The target is a CAP domain-containing protein from Solirubrobacter.

Target sequence: MTSALLLSLALVDPTVAAVNAERARHRLAPFVQHEVLERSSERFAQRLVRTGRFAHDTRIRVPAGRFTRLGEALAQGEGLSPAAAVRAWMDSPPHRKLLLSTRFTQAGAGAAGSTVRVLHLASAA

Starting minibinder: MAYKNPNSPYLLEGLEIELAEARRKRKKGETAFVDSFEGERYRILINDETGVITLIEVKPGEEAAA

A model of the two together, with the target as the first chain:
Amino acid sequence: MTSALLLSLALVDPTVAAVNAERARHRLAPFVQHEVLERSSERFAQRLVRTGRFAHDTRIRVPAGRFTRLGEALAQGEGLSPAAAVRAWMDSPPHRKLLLSTRFTQAGAGAAGSTVRVLHLASAA
Amino acid sequence: MAYKNPNSPYLLEGLEIELAEARRKRKKGETAFVDSFEGERYRILINDETGVITLIEVKPGEEAAA
């Protein structure tokens, strides 16, 4: 039994995992977790909590030429578990379209203050 | 944040950006925009050296000043 399996499980963001479980129910490939998107979404989640309101600027660090499309989904509210966020996004037609999209292949997610979850999606160039 | 779905206890926001189109407009000296799902318009700024994207909300009536 190797430690590599345990490390892989520890590196999977719970929100990305919940989105991928929903994609599996729709017979879609999972989004591949990407460190750049994870850091981008975590930074933005922390910024949202710190400012007390949404800032209207979003920063996504994108390596030159790496991505061709970006997506963002946000959820805010009390008791915002990964499952609750996915349920809320799936009940909103445009967010559902993002979560079930074949135009994205990679994802990262961040959460802050138990009240904010951010999902960043991308397609490789 | 700017939108609350009456069938959900949570505030949601979302958007999608086609980077090839935004980059193409930037090279022509044109302004690229994205609308959130909630109907808010953002001006897209892309730093080609860092890859950082900044969205600046364009309020109704402010497009000519941007």
């Amino acid at each position: 039994m190797t430690s590599a399996l345990l490390l892989s499980l520890a590196l999977v963001d719970p929100t990305v995992a919940a989105v991928n479980a929903e994609r599996a129910r729709h017979r879609l490939a999972p989004f591949v977790q990407h460190e750049v998107l994870e850091r981008s979404s975590e930074r933005f989640a922390q910024r949202l909590v710190r400012t007390g309101r949404f800032a209207h600027d979003t920063r996504i660090r994108v390596p030159a030429g790496r991505f061709t499309r970006l997506g963002e989904a946000l959820a805010q509210g009390e008791g915002l578990s990964p499952a609750a966020a996915v349920r809320a996004w799936m009940d909103s037609p445009p967010h559902r379209k993002l979560l079930l999209s074949t135009r994205f292949t990679q994802a990262g997610a961040g959460a802050a203050g138990s009240t904010v979850r951010v999902l960043h999606l991308a397609s490789a160039a | 944040m700017a939108y609350k779905n009456p069938n959900s206890p949570y505030l949601l926001e979302g958007l999608e950006i086609e980077l090839a189109e935004a980059r193409r407009k930037r090279k022509k000296g044109e302004t690229a925009f994205v609308d959130s799902f909630e109907g808010e318009r953002y001006r897209i700024l892309i730093n080609d050296e860092t890859g950082v994207i900044t969205l600046i909300e364009v309020k109704p009536g402010e497009e000519a000043a941007a």

All structures and effects described here come from computation, not from experiment.

Q: Trial 1 makes I17W + D48L in the starting binder. What happens?

A: The pair scores far below the template, meaning the best design so far, and is discarded. Binder I17, in the first strand, makes a backbone hydrogen bond with target L70, while loop residue D48 only grazes target A64. The variant has no reliably predicted placement. Tryptophan may be too bulky for this strand pairing, but neither substitution is tested alone.

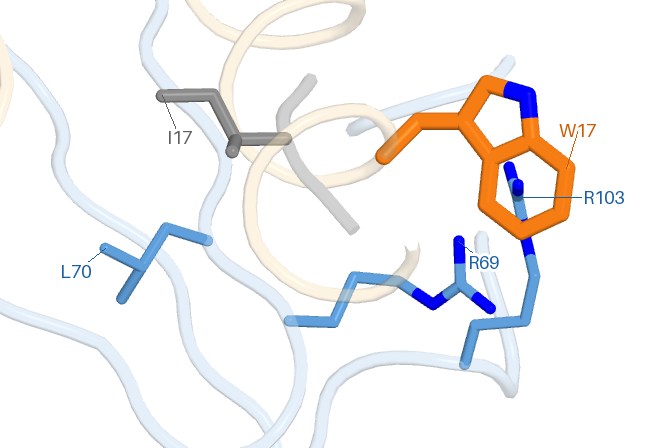
I17W overlaid on the earlier pose, with the old side chain gray, the new one orange, and target R69, L70 and R103 blue. Only one of the repeated predictions is pictured each time, with dashes for its possible hydrogen bonds; the text goes by what most predictions agree on, which may be fewer bonds.

Q: How does L19N + L55I fare in trial 2?

A: It is predicted to be severely damaging. Binder L19, in the first helix, rests against target F67, T68 and L70, and L55, in the fourth strand, against target T58. The new pose is uncertain, though polar asparagine plausibly fills leucine's largely nonpolar site poorly. The template stays.

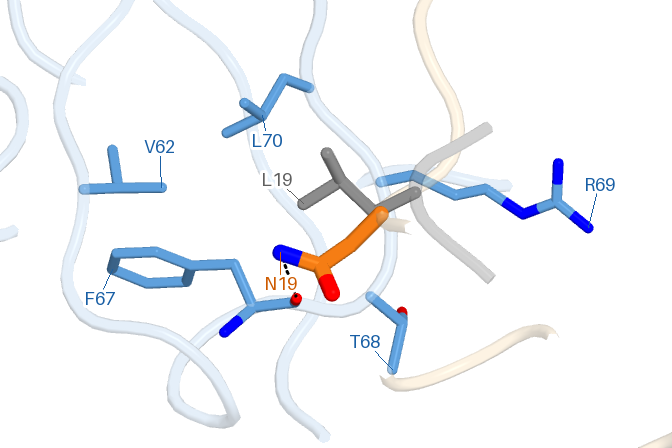
L19N beside target F67, T68 and L70.

Q: Trial 3 brings L19Q + A20L to the helix. What follows?

A: The variant greatly underperforms in silico and is dropped. Binder L19 again turns polar, while A20, which only brushes target T68, grows larger. No dependable pose emerges, but both results at position 19 are consistent with a need for hydrophobic packing there.

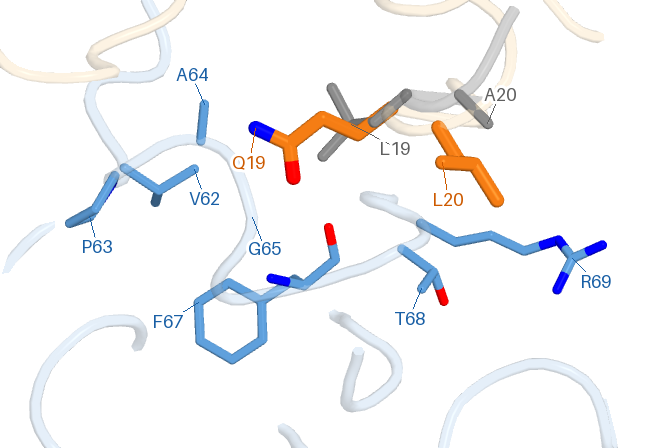
L19Q + A20L near target V62, F67, T68 and R69.

Q: What does A20E + L55Q do in trial 4?

A: It is computed to be highly unfavorable, so the template stands. A charge appears at the binder helix's edge near target T68, and a polar amide replaces the leucine lying on target T58. Lost packing is a possible cause, although the new contacts cannot be established.

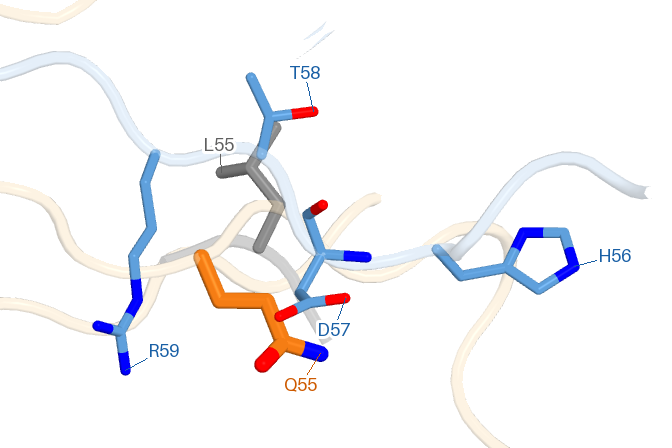
L55Q overlaid on the earlier pose, near target H56, D57 and T58.

Q: And N5Q + E57A, in trial 5?

A: This pair scores far below the template and is set aside. Binder N5, in a loop, lightly touches target D91 and S92. Binder E57, in the fourth strand, leans on target H56 and hydrogen-bonds to it. Alanine's side chain cannot make that bond, which may matter, but the variant's placement is unresolved.

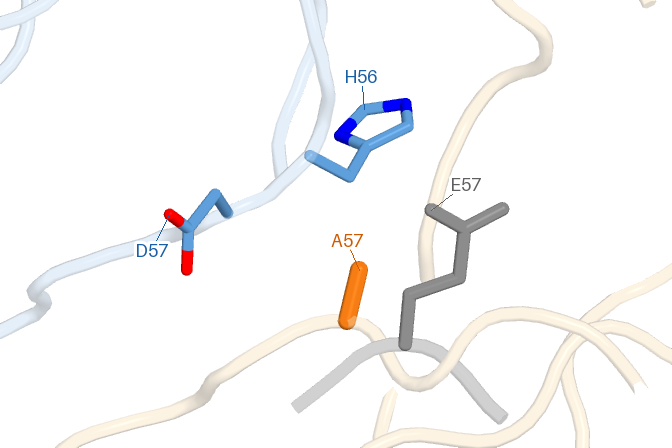
E57A beside target H56 and D57.

Q: What comes of A20G + Y42P in trial 6?

A: The combination is predicted to be very damaging and is not kept. Binder Y42, in the third strand, originally contacts target H56. Proline removes the aromatic ring and a backbone NH, and glycine tends to loosen helices. With no trustworthy pose, a disturbed fold is only a reasonable guess.

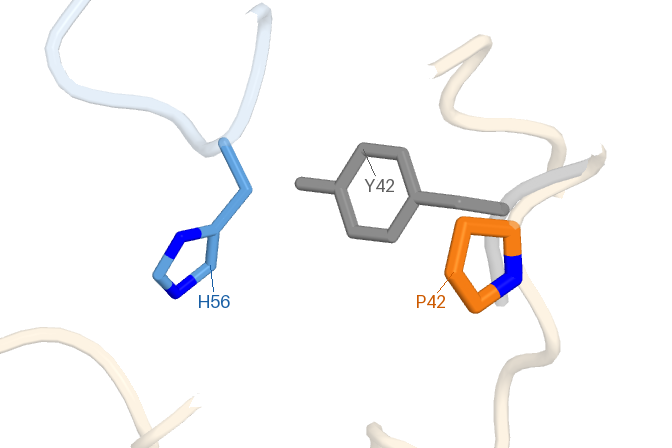
Y42P beside target H56.

Q: Trial 7 puts V52I + E57D in the fourth strand. How does it compare?

A: It underperforms in silico by a wide margin, leaving the template unchanged. Binder position 52 still lies against target R61, but the shorter D57 loses the hydrogen bond to target H56 and hardly reaches it. Farther away, binder Y10 rearranges its contacts, and P9 meets target L80 and A88. Together with E57A, this suggests that glutamate's reach is useful.

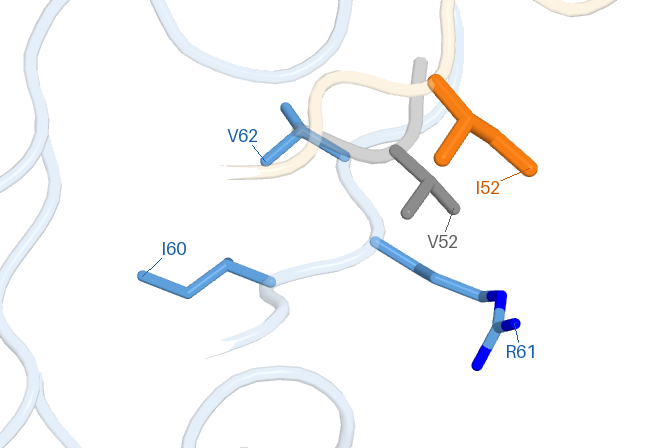
V52I near target I60, R61 and V62, with the old binder overlaid on the new pose.

Q: What is the effect of I17D + I53V in trial 8?

A: It is computed to be strongly unfavorable, and the variant is discarded. Binder I17 and I53 pair through their backbones with target L70 and I60, respectively. The variant cannot be placed with confidence. Aspartate is a poor strand former, and like tryptophan it lacks the beta branching that may steady position 17.

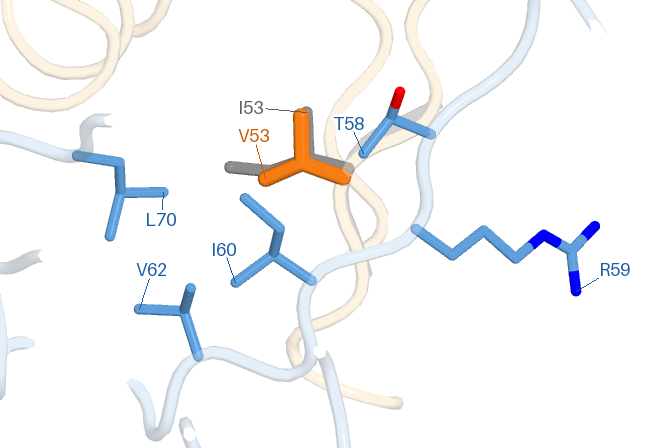
I53V overlaid on the earlier pose, near target I60, V62 and L70.

Q: Trial 9 puts E13M + E18D in the first strand. How does it compare?

A: It outperforms the template in silico and replaces it. Binder M13 keeps glutamate's backbone bonds and its packing with target F54 and L74, and adds target A55 and H56. A flexible, uncharged side chain probably suits this partly hydrophobic patch. Binder D18 preserves the salt bridge to target R69 and now nestles against it too. Elsewhere, binder E38 gains a hydrogen bond to target H56, while Y10 loses its bond to target G79. Either substitution could be responsible.

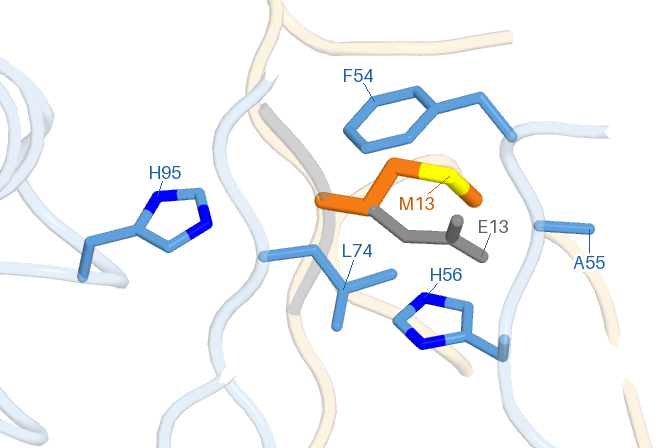
E13M among target F54, A55, H56, L74 and H95.

Q: What does L11Y + M13I do in trial 10?

A: The pair is predicted to be tolerated, with no gain, so the template remains. Binder Y11 keeps the backbone bond to target Q76 but gives up leucine's contact with target F54. Binder I13 reproduces methionine's contacts, suggesting that this patch accepts different nonpolar shapes.

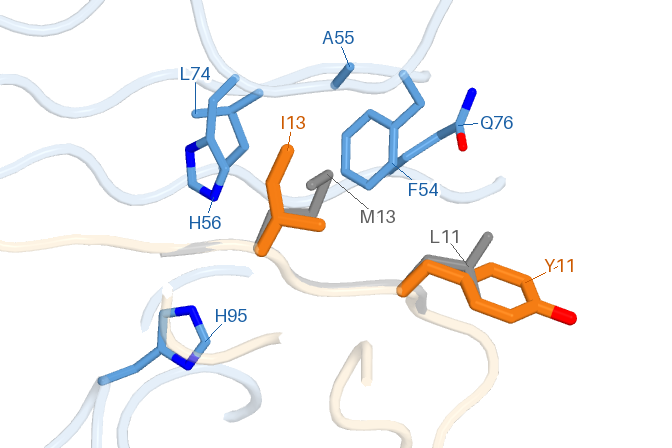
L11Y + M13I near target F54, H56, L74 and Q76.

Q: What about L11E + L15M in trial 11?

A: This pair is predicted to be advantageous and joins the template. In the first strand, binder E11 retains its contact with target F54 and adds a hydrogen bond to target Q76 that leucine's side chain cannot make. Binder M15 stays against target H56 and keeps its backbone bond to target E72, though it no longer packs there. Binder Y10 regains its bond to target G79, and I17 and L19 settle against target L70 and R69, respectively. The benefit may be spread along the strand and cannot be assigned to one substitution.

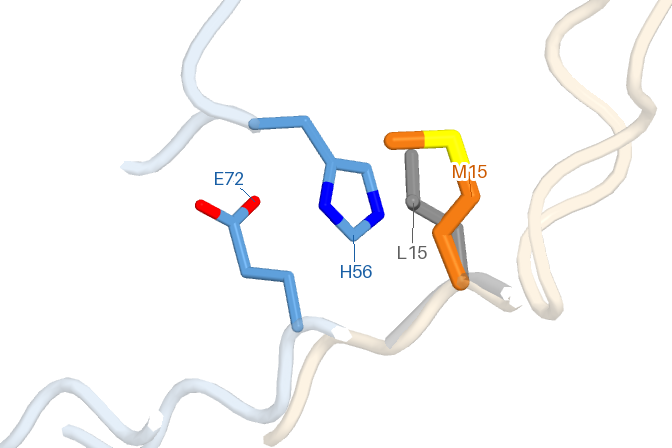
L15M beside target H56 and E72.

Q: How does F37V + V52I fare in trial 12?

A: It scores about level with the template and is not adopted. Binder F37, in a loop, covers target P94, H95 and L98, whereas the smaller valine reaches only P94. Binder I52 gains packing with target R59, which might offset the loss.

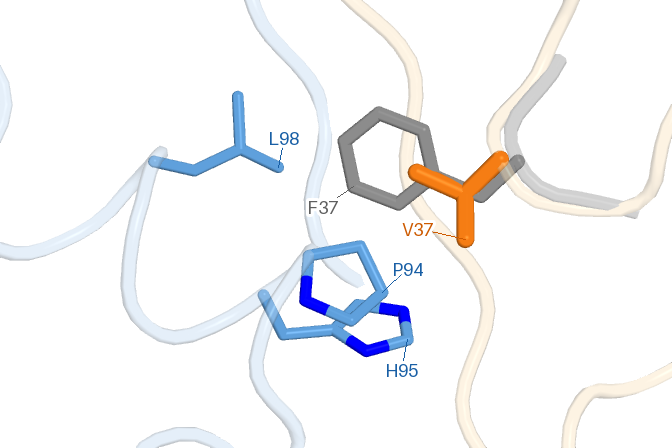
F37V near target P94, H95 and L98.

Q: Trial 13 tests R26Q + V52I. What results?

A: The effect is computed to be neutral, and the template stays. Binder position 26, in the helix, has no lasting target contact either way. Binder I52 lies against target R59 and R61, which valine only skims, without evident benefit. Its tolerance here points to E57D as the likelier problem in trial 7, although the template has since changed.

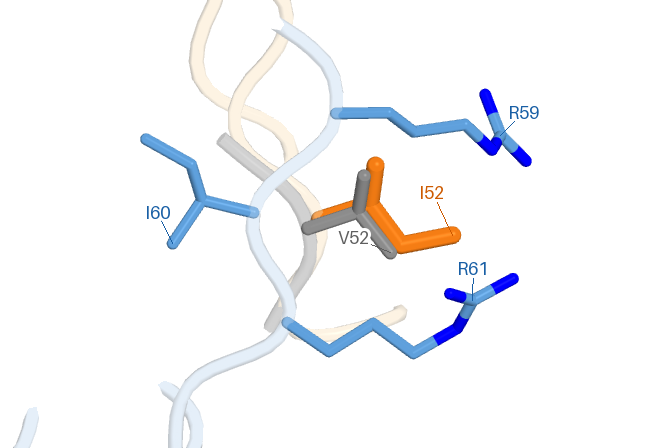
V52I beside target R59, I60 and R61.

Q: What happens with N5S + F37V in trial 14?

A: The variant roughly matches the template in silico and is not kept. Binder position 5 remains at the fringe of target D91, and V37 again loses target H95 and L98. This time V52I is absent, so the phenyl ring appears dispensable, something its contacts would not suggest.

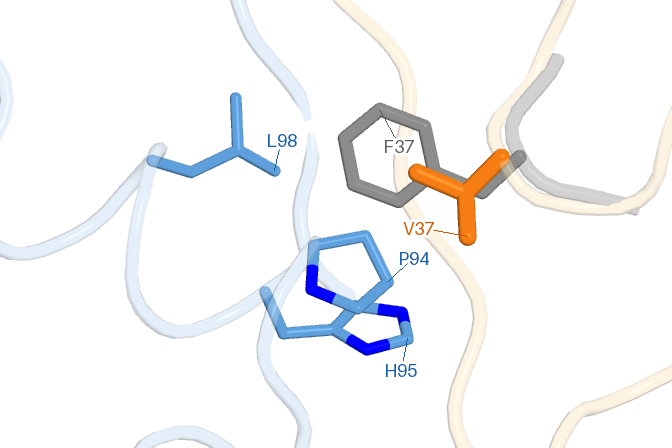
F37V alongside target P94, H95 and L98.

Q: And M1N + R26Q, in trial 15?

A: Together they are predicted to be tolerated, without displacing the template. Neither binder position holds a steady contact with the target before or after. Some packing by binder I17, L19 and I53 disappears at no apparent cost.

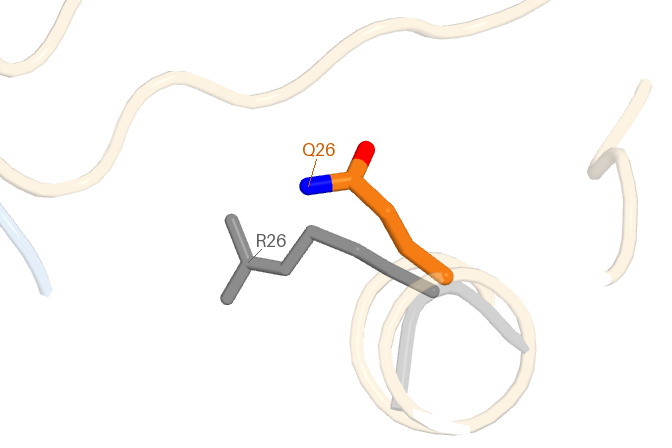
R26Q, with no target residue close enough to draw.

Q: Trial 16 reverses charges with E11K + D48K. What is the outcome?

A: It scores about the same as the template, which is retained. Binder K11 keeps the contact with target F54 and the backbone bond to target Q76, but loses glutamate's extra hydrogen bond. Binder K48 scarcely meets target A64. Neither charge seems critical, and the extra bond alone is unlikely to explain trial 11.

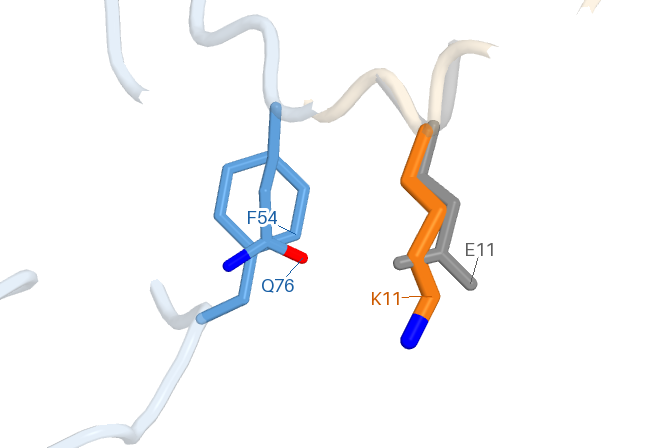
E11K beside target F54 and Q76.

Q: What does D18N + E38A do in trial 17?

A: It is computed to be neutral and is not carried forward. Binder N18 still rests on target R69 but forms no salt bridge, and loop residue A38 cannot keep the hydrogen bond to target H56. These polar links may add little because water competes for them.

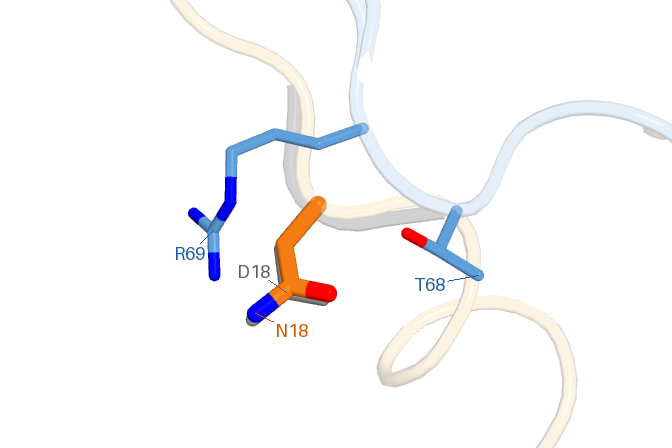
D18N near target T68 and R69.

The best design is the template from trial 11, which carries L11E + E13M + L15M + E18D. It scores far above the start, and its interface is predicted with confidence.

Final sequence: MAYKNPNSPYELMGMEIDLAEARRKRKKGETAFVDSFEGERYRILINDETGVITLIEVKPGEEAAA

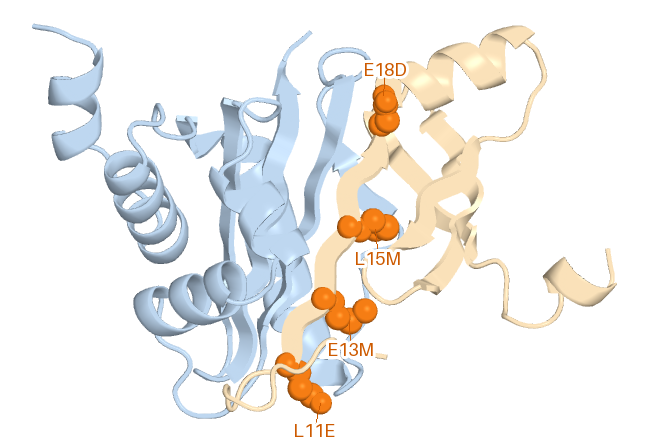
The final complex, with the target pale blue, the binder pale orange and the substituted side chains as orange spheres.

The predictions favor a binder whose first strand pairs through its backbone with target L70, E72, L74 and Q76, and whose fourth strand pairs with target T58, I60 and V62. On that frame, they favor a nonpolar side chain, methionine or isoleucine, at binder position 13 against target F54 and L74, with M15 beside target H56. Hydrophobic binder residues I17, L19, I53 and L55 appear worth keeping, as do Y42 and E57, though all this evidence comes from paired substitutions.

Binder Y10 and L12 supply aromatic and aliphatic packing around target A88, and binder E16 forms salt bridges with target R69 and R103, but these positions are never varied. Binder positions 11, 18, 37, 38 and 52 seem permissive. The predictions argue against polar residues at binder position 19, tryptophan or aspartate at 17, a shorter side chain at 57, and proline or glycine replacements that could unsettle a strand or helix.